Substitutions in a nanobody against reactive intermediate/imine deaminase

The target is reactive intermediate/imine deaminase from Microbacteriaceae.

Target sequence: MTMKPLFTAEAPAPGGAYSQAMLAGDYIFTAGQVGLNPQTGETPADFREEVRQALANLRSVLAEGGADLNDVVRTMCLLTDIGNFAVFNEEYAAAFGEHRPARSTFGIALAGGFTVEIEAIAYTGGR

Starting nanobody, numbered sequentially along the chain: QVQLVESGGGLVRPGGSLRLSCAASGSSFIINVMGWYRQAPGKQRELVARIDIDGRIDYADSVKGRFTISRDNAKNAVYLQMNSLKPEDTAVYYCNALYEGVGLLNYWGQGTQVTVSS

Predicted structure:
């Protein structure tokens, strides 16, 4: 199995000792994606827009490995306020459409002023 | 706590040059990503140039060939050499640092004005 780190300027650059994603065979494992806009350097103040930005960053990282959201088999969704779940879930569902990855969602502290973080595992072997 | 101090802004005629400098203080580690963003009146802040600890560089299309970013890792400093300046480069230029601490940390300087005018 060959492993390859993925990088795109269309998602936030890694801030430390990690890759935006790792390609391993037919799988892509992403780092947690936050709502930082790589073009403006800003995070939206509105939670719904922050979720949209995190999902856009996830798409960009997956695209670097030749995948899209329809290839995602697993997500882990981190919220600083679980009371925001309904808004999060509306944007998540809109992004994935009829596709339903396995998902965990839970409340947790996030540093840096972020209120949402999403990581994913994608599989491209059945394409 | 990281603090970023920019310098080198000013008024310059079209076709002129400026060199922006930014130093980070309050960090005992080399900051992974440093860069420059700019914001013109009534416009959204936009990336100008960014450089990581491994030397990977991104430029906005509008500045490629005219601007050069570099860094000094020992000083946690980043520099922007701006040549062939145009009136459309007029903006407040912000130094940015992005690094992993407790999560992804995103710090900004106070900004330095660059004005390109006759």
């Amino acid at each position: 199995m060959t492993m390859k780190p993925l990088f795109t300027a269309e998602a936030p650059a890694p801030g430390g000792a990690y890759s935006q994603a790792m390609l391993a065979g037919d799988y892509i494992f992403t780092a947690g994606q936050v709502g930082l806009n790589p073009q403006t350097g800003e995070t939206p103040a509105d939670f719904r827009e922050e979720v949209r930005q995190a999902l856009a960053n996830l798409r960009s990282v997956l695209a670097e490995g030749g995948a899209d959201l329809n290839d995602v088999v697993r997500t882990m969704c981190l919220l600083t306020d679980i009371g925001n779940f309904a808004v999060f879930n509306e944007e998540y569902a809109a992004a994935f459409g009829e596709h339903r990855p396995a998902r965990s969602t839970f409340g947790i502290a996030l540093a840096g002023g972020f209120t949402v973080e999403i990581e994913a595992i994608a599989y491209t072997g059945g394409r | 706590q990281v603090q970023l101090v920019e310098s080198g802004g000013g008024l310059v005629r079209p076709g002129g040059s400026l060199r922006l400098s930014c130093a980070a203080s309050g960090s005992s580690f080399i900051i992974n990503v440093m860069g420059w963003y700019r914001q013109a009146p009534g416009k959204q802040r936009e990336l100008v140039a960014r450089i990581d600890i491994d030397g990977r560089i991104d430029y906005a299309d509008s500045v490629k060939g005219r601007f050069t970013i570099s860094r000094d890792n020992a000083k946690n400093a980043v520099y922007l050499q701006m040549n062939s300046l145009k009136p459309e480069d007029t903006a407040v230029y912000y130094c940015n640092a992005l690094y992993e601490g407790v999560g992804l940390l995103n710090y900004w300087g106070q900004g330095t004005q660059v004005t390109v005018s006759s």

All structures and effects on binding described here come from computation, not from experiment.

What does asparagine do in place of the binder's Arg56, a CDR2 residue that rests against target Phe7? The mutant is predicted to bind worse, so the starting design remains the incumbent, the best so far. No reliable bound structure emerges, but asparagine may be unable to lie along the aromatic ring as the long arginine can.

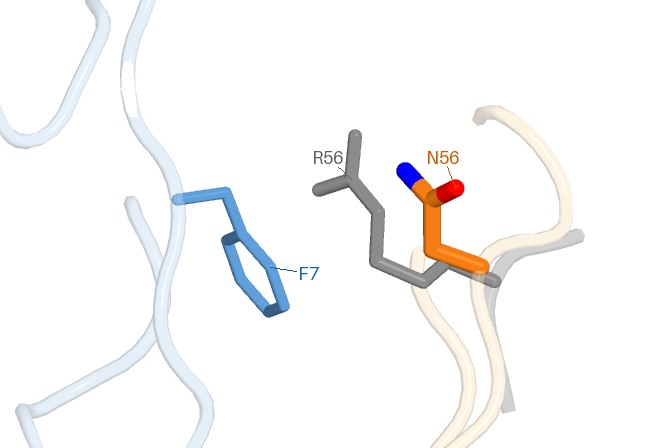
Asparagine in place of Arg56 near target Phe7, with the old side chain gray, the new one orange and the target blue. Here and below, any dashes link polar atoms that lie close in one sampled model; the text goes by what most predictions agree on, which may be fewer bonds.

What if glutamate replaces that same Arg56 while methionine replaces Leu104, a CDR3 residue touching target Phe114? Predicted binding is far worse. The mutant cannot be placed with confidence, and although the charge reversal is a plausible cause, its effect cannot be separated from the methionine's.

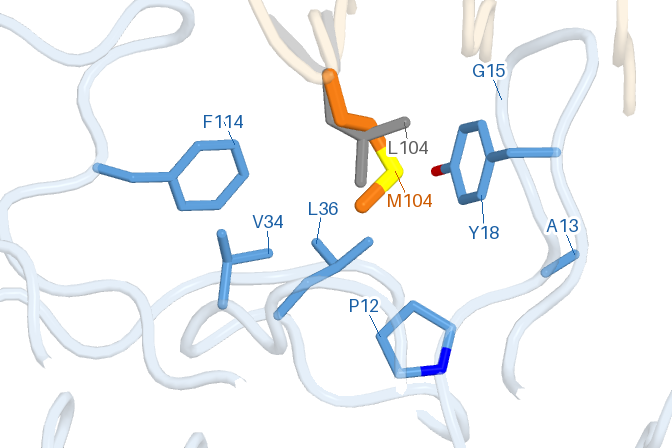
Methionine in place of Leu104, with target residues including Val34, Leu36 and Phe114.

How does tyrosine fare in place of Arg56, offering target Phe7 an aromatic partner? It is predicted to bind worse, again with no dependable pose. A ring alone apparently does not supply what arginine does.

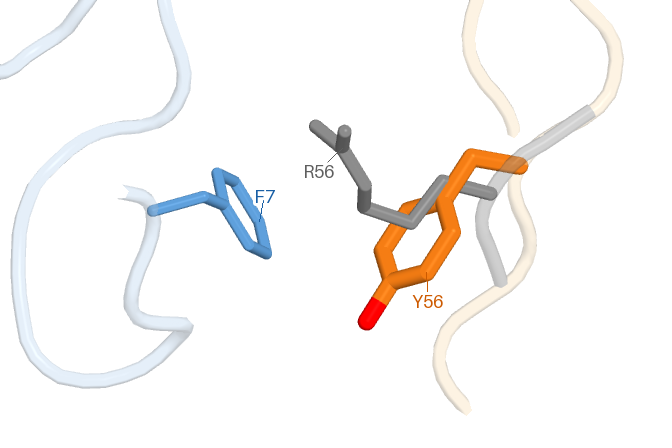
Tyrosine in place of Arg56, with target Phe7.

What follows from glutamine in place of Asn106, a CDR3 residue that hydrogen-bonds to the backbone of target Gly41? Predicted binding is about the same, and the incumbent stays. The longer amide keeps that bond. Binder Tyr37 and Arg45 gain hydrogen bonds to the target backbone, but Arg45 loses its salt bridge to target Glu42 and binder Arg50 its bond to target Ala9, so the changes may cancel.

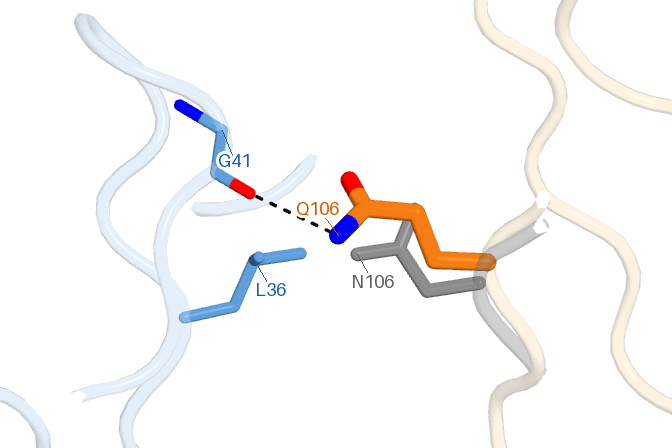
Glutamine in place of Asn106, with target Leu36 and Gly41.

What if glutamine in place of Asn106 comes with alanine in place of Tyr99, a CDR3 residue that only grazes target Gly15? This mutant is predicted to bind better and becomes the incumbent. Ala99 still hardly meets the target, while Gln106 keeps its bond and now also lies against target Leu36. Since glutamine alone made no clear difference, removing the bulky ring may let the loop settle more favorably.

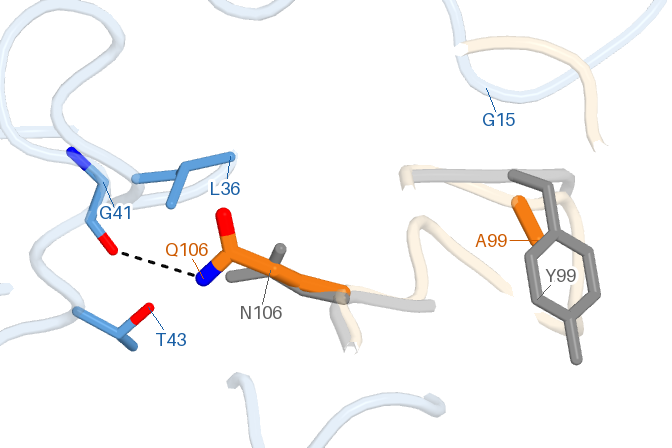
Glutamine in place of Asn106 and alanine in place of Tyr99, with target Gly15, Leu36 and Gly41.

In this incumbent's CDR3, Val102 shares a backbone hydrogen bond with target Ala111, and Leu104 touches target Val34. What happens with isoleucine in place of Val102 and tyrosine in place of Leu104? The pair is predicted to bind worse. Ile102 touches Ala111 without the bond, while Tyr104 reaches several nonpolar target residues and hydrogen-bonds to target Ala13 and Tyr18. Binder Val33 and Tyr37 lose contacts, however, so the added bulk may disturb the fit elsewhere.

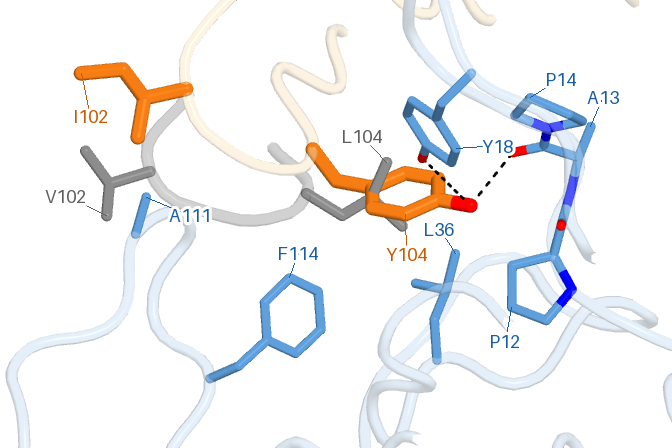
Tyrosine in place of Leu104 and isoleucine in place of Val102, with target residues including Ala13, Tyr18 and Ala111.

Asn32 in CDR1 hydrogen-bonds to the backbone of target Pro14 and lies against target Gly15 and Gly16. What does tyrosine do in its place? The mutant is predicted to bind far worse and has no trustworthy pose. A large ring probably fits poorly where a small amide sits so close to the target's main chain.

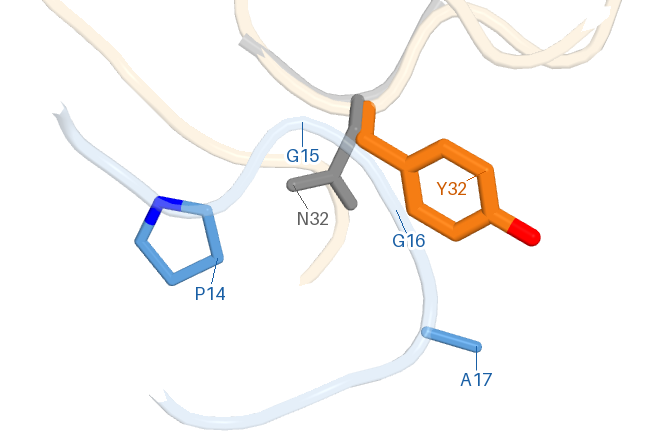
Tyrosine in place of Asn32, with target Pro14 through Ala17.

What about isoleucine in place of CDR1's Val33, which touches target Ala13, together with lysine in place of Arg56, beside target Phe7? Modelled binding is far worse, and the bound arrangement is uncertain. Both substitutions are conservative, yet either isoleucine's extra carbon or the loss of arginine's flat guanidinium group could be responsible.

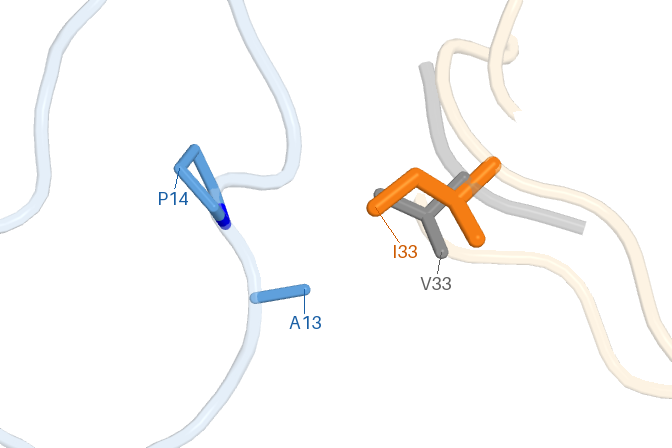
Isoleucine in place of Val33, with target Ala13 and Pro14.

The binder's Gln106 touches target Leu36 and bonds to target Gly41. What if asparagine returns in its place while Ala99 stays? The reversion is predicted to bind worse, so glutamine is kept. Asparagine holds the Gly41 bond but no longer reaches Leu36. Glutamine's length thus seems to pay off once Ala99 is present, suggesting that the two work together.

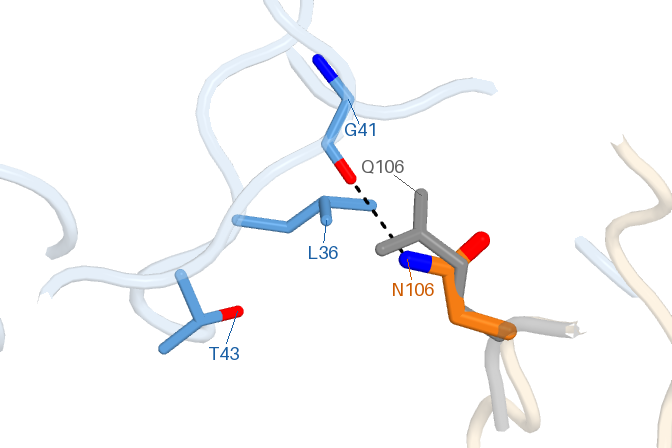
Asparagine in place of Gln106, with target Leu36, Gly41 and Thr43.

Glu100 in CDR3 pairs backbone to backbone with target Gly15, touches target Gly16 and hydrogen-bonds to the main chain of target Ala17. How does aspartate fare in its place? It is predicted to bind better, and Asp100 joins the incumbent. The Gly15 and Gly16 contacts persist while the Ala17 bond disappears, so the contacts do not explain the gain. A shorter, less flexible acid may simply be easier to accommodate.

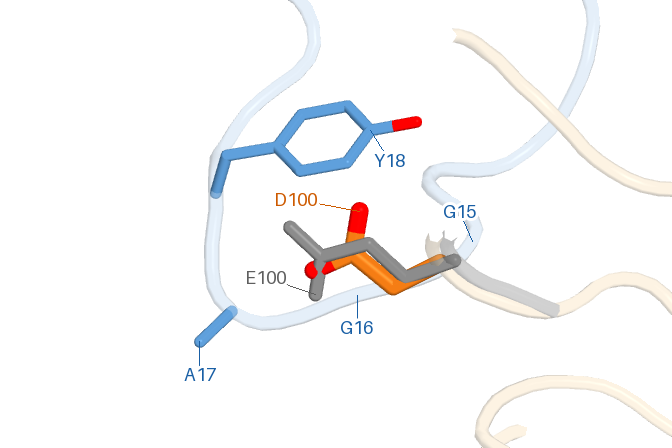
Aspartate in place of Glu100, with target Gly15 through Tyr18.

What comes of glycine in place of the binder's Val102, whose backbone bonds to target Ala111? Predicted binding is better, and the substitution is carried forward. Gly102 only brushes Ala111, so no new contact accounts for this. Glycine allows backbone angles that valine resists, which may relax the tip of CDR3.

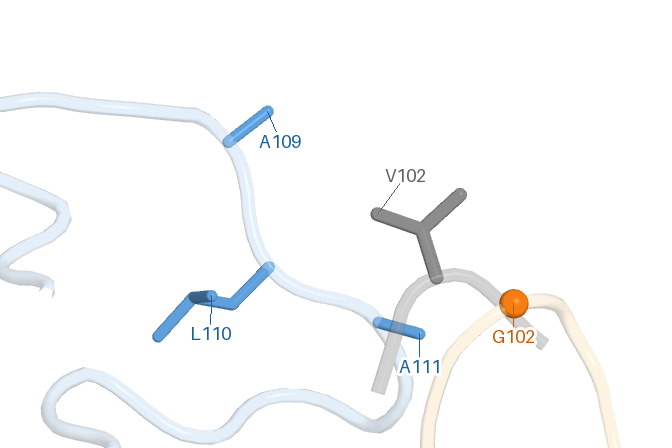
Glycine in place of Val102, with target Ala109, Leu110 and Ala111.

The binder's Asp100 sits against target Gly15 and Gly16, and its Leu104 against target Val34. What results from glutamate in place of Asp100 and arginine in place of Leu104? This mutant is predicted to bind far worse. Arg104 forms a salt bridge with target Glu117 and bonds to the backbone of target Gly32, but Glu100 keeps no consistent contact, and binder Leu105 and Gln106 lose packing. Accommodating arginine may displace the loop, though glutamate was already the less favored acid.

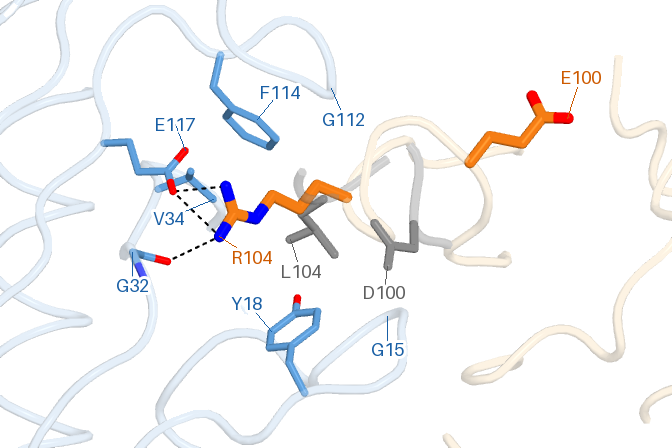
Arginine in place of Leu104 and glutamate in place of Asp100, with target residues including Gly15, Val34 and Glu117.

In CDR2, Arg50 hydrogen-bonds to the backbone of target Pro38, while Asp58 scarcely reaches target Phe7 and Ala9. What do glutamine in place of Arg50 and phenylalanine in place of Asp58 do? The mutant is predicted to bind better, and both enter the incumbent. Gln50 gives up the bond and just skims target Ala13, while Phe58 rests on Ala9. A ring plausibly suits this nonpolar patch more than an acid does, but neither substitution is tested alone.

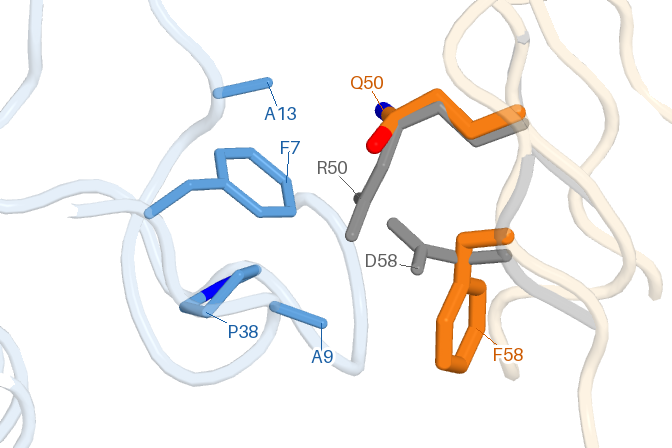
Glutamine in place of Arg50 and phenylalanine in place of Asp58, with target Phe7, Ala9, Ala13 and Pro38.

What if phenylalanine replaces Asp100, the backbone partner of target Gly15, and leucine replaces CDR3's Gly103, which lightly touches target Ala111? Binding is predicted to be far worse. Phe100 loses the backbone bond, Leu103 presses against Ala111, and binder Leu104 shifts from target Val34 to target Phe114. The two larger side chains may force the loop out of position.

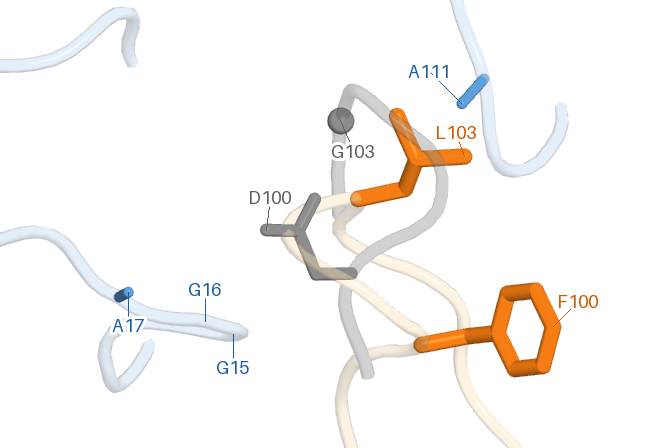
Phenylalanine in place of Asp100 and leucine in place of Gly103, with target Gly15 through Ala17 and Ala111.

How does the binder fare with valine in place of Arg56 and glycine in place of Leu104, residues that meet target Phe7 and Val34 respectively? It is predicted to bind far worse. Val56 finds no lasting contact, and Gly104 merely grazes target Gly112. Losing packing at both sites is the likely cause, in unknown proportions.

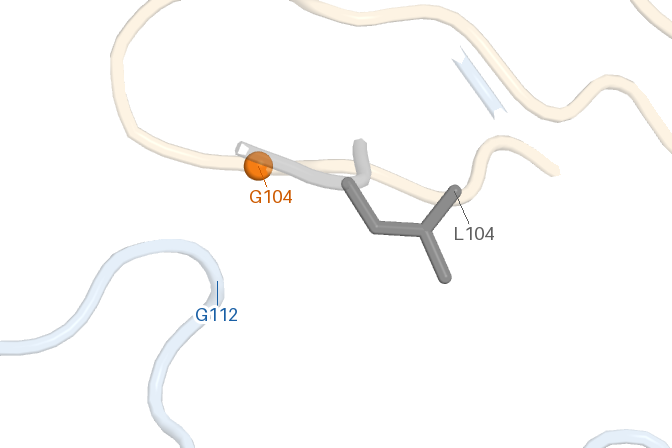
Glycine in place of Leu104 near target Gly112, with the old binder laid onto the new pose.

What does leucine in place of the binder's Gly103, at the edge of target Ala111, do alone? The prediction is far worse binding. Leu103 gains contact with target Leu110 and Ala111, but binder Leu104 again leaves target Val34 for Phe114. This substitution is harmful even without Phe100, perhaps because glycine permits the turn that positions its neighbor.

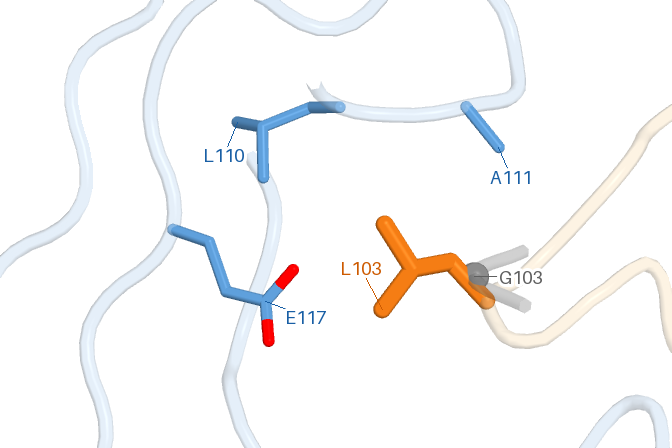
Leucine in place of Gly103, with target Leu110, Ala111 and Glu117.

The binder's Asn32 and Asp100 both hold the target stretch from Pro14 to Gly16. What happens with serine in place of Asn32 and phenylalanine in place of Asp100? The pair is predicted to bind far worse. Ser32 bonds to target Gly15 instead of Pro14, Phe100 keeps its backbone bond but loses target Gly16, and binder Leu104 slips off target Val34. Either substitution could spoil the close fit along these glycines.

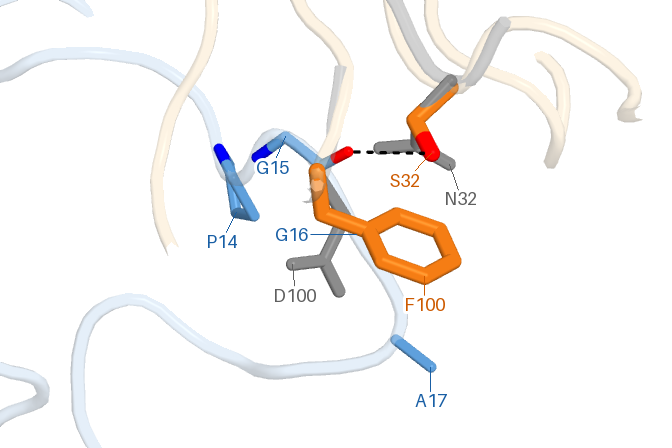
Serine in place of Asn32 and phenylalanine in place of Asp100, with target Pro14 through Ala17.

What about phenylalanine in place of Leu98 and tryptophan in place of Leu104, CDR3 residues that touch target Ala13 and Val34 respectively? Computed binding is far worse. Both rings reach target Leu36, and Trp104 also covers target Pro12, Val34 and Phe114. Yet binder Asn32 and Asp100 lose their hydrogen bonds to the target backbone, suggesting that the rings wedge that part of the interface apart.

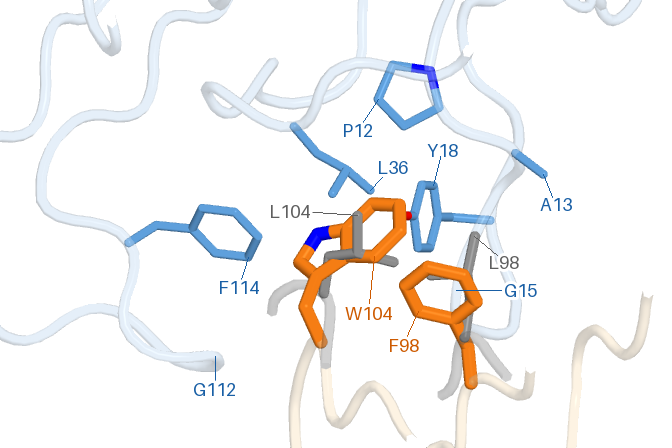
Tryptophan in place of Leu104 and phenylalanine in place of Leu98, with target residues including Pro12, Leu36 and Phe114.

The best design overall carries Gln50, Phe58, Ala99, Asp100, Gly102 and Gln106. It is predicted to bind far better than the starting nanobody, and its interface is modelled with confidence.

Final sequence: QVQLVESGGGLVRPGGSLRLSCAASGSSFIINVMGWYRQAPGKQRELVAQIDIDGRIFYADSVKGRFTISRDNAKNAVYLQMNSLKPEDTAVYYCNALADGGGLLQYWGQGTQVTVSS

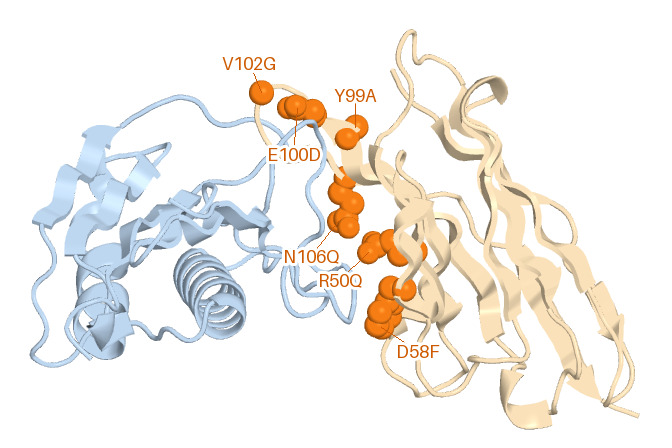
The whole final complex, with the target pale blue, the binder pale orange and the side chains that differ from the start as orange spheres.

The predictions favor a binder that fits closely against this target's loops and hydrogen-bonds to their backbone. Along target Ala13 to Gly16, that means compact polar residues, Asn32 and Asp100, beside modest nonpolar ones, Val33 and Leu98. Target Leu36 and Gly41 favor the reach of Gln106, paired with a small Ala99. The binder's framework residues Tyr37, Gln44, Arg45, Leu47 and Trp108 line target Pro38 to Gly41, although alternatives there are untested.

In CDR2, the predictions favor arginine at 56 against target Phe7, and Gln50 together with an aromatic Phe58 on target Ala9. In CDR3 they favor glycines at 102 and 103, followed by Leu104 on target Val34, with the unvaried Leu105 on target Ala111. They disfavor every tested mutant that replaces Arg56 or Leu104, or puts a bulkier side chain at binder position 32, 98, 100 or 103, though many of these carry two substitutions. Above all, they argue against buying extra local contacts at the cost of the existing fit along the target's loops.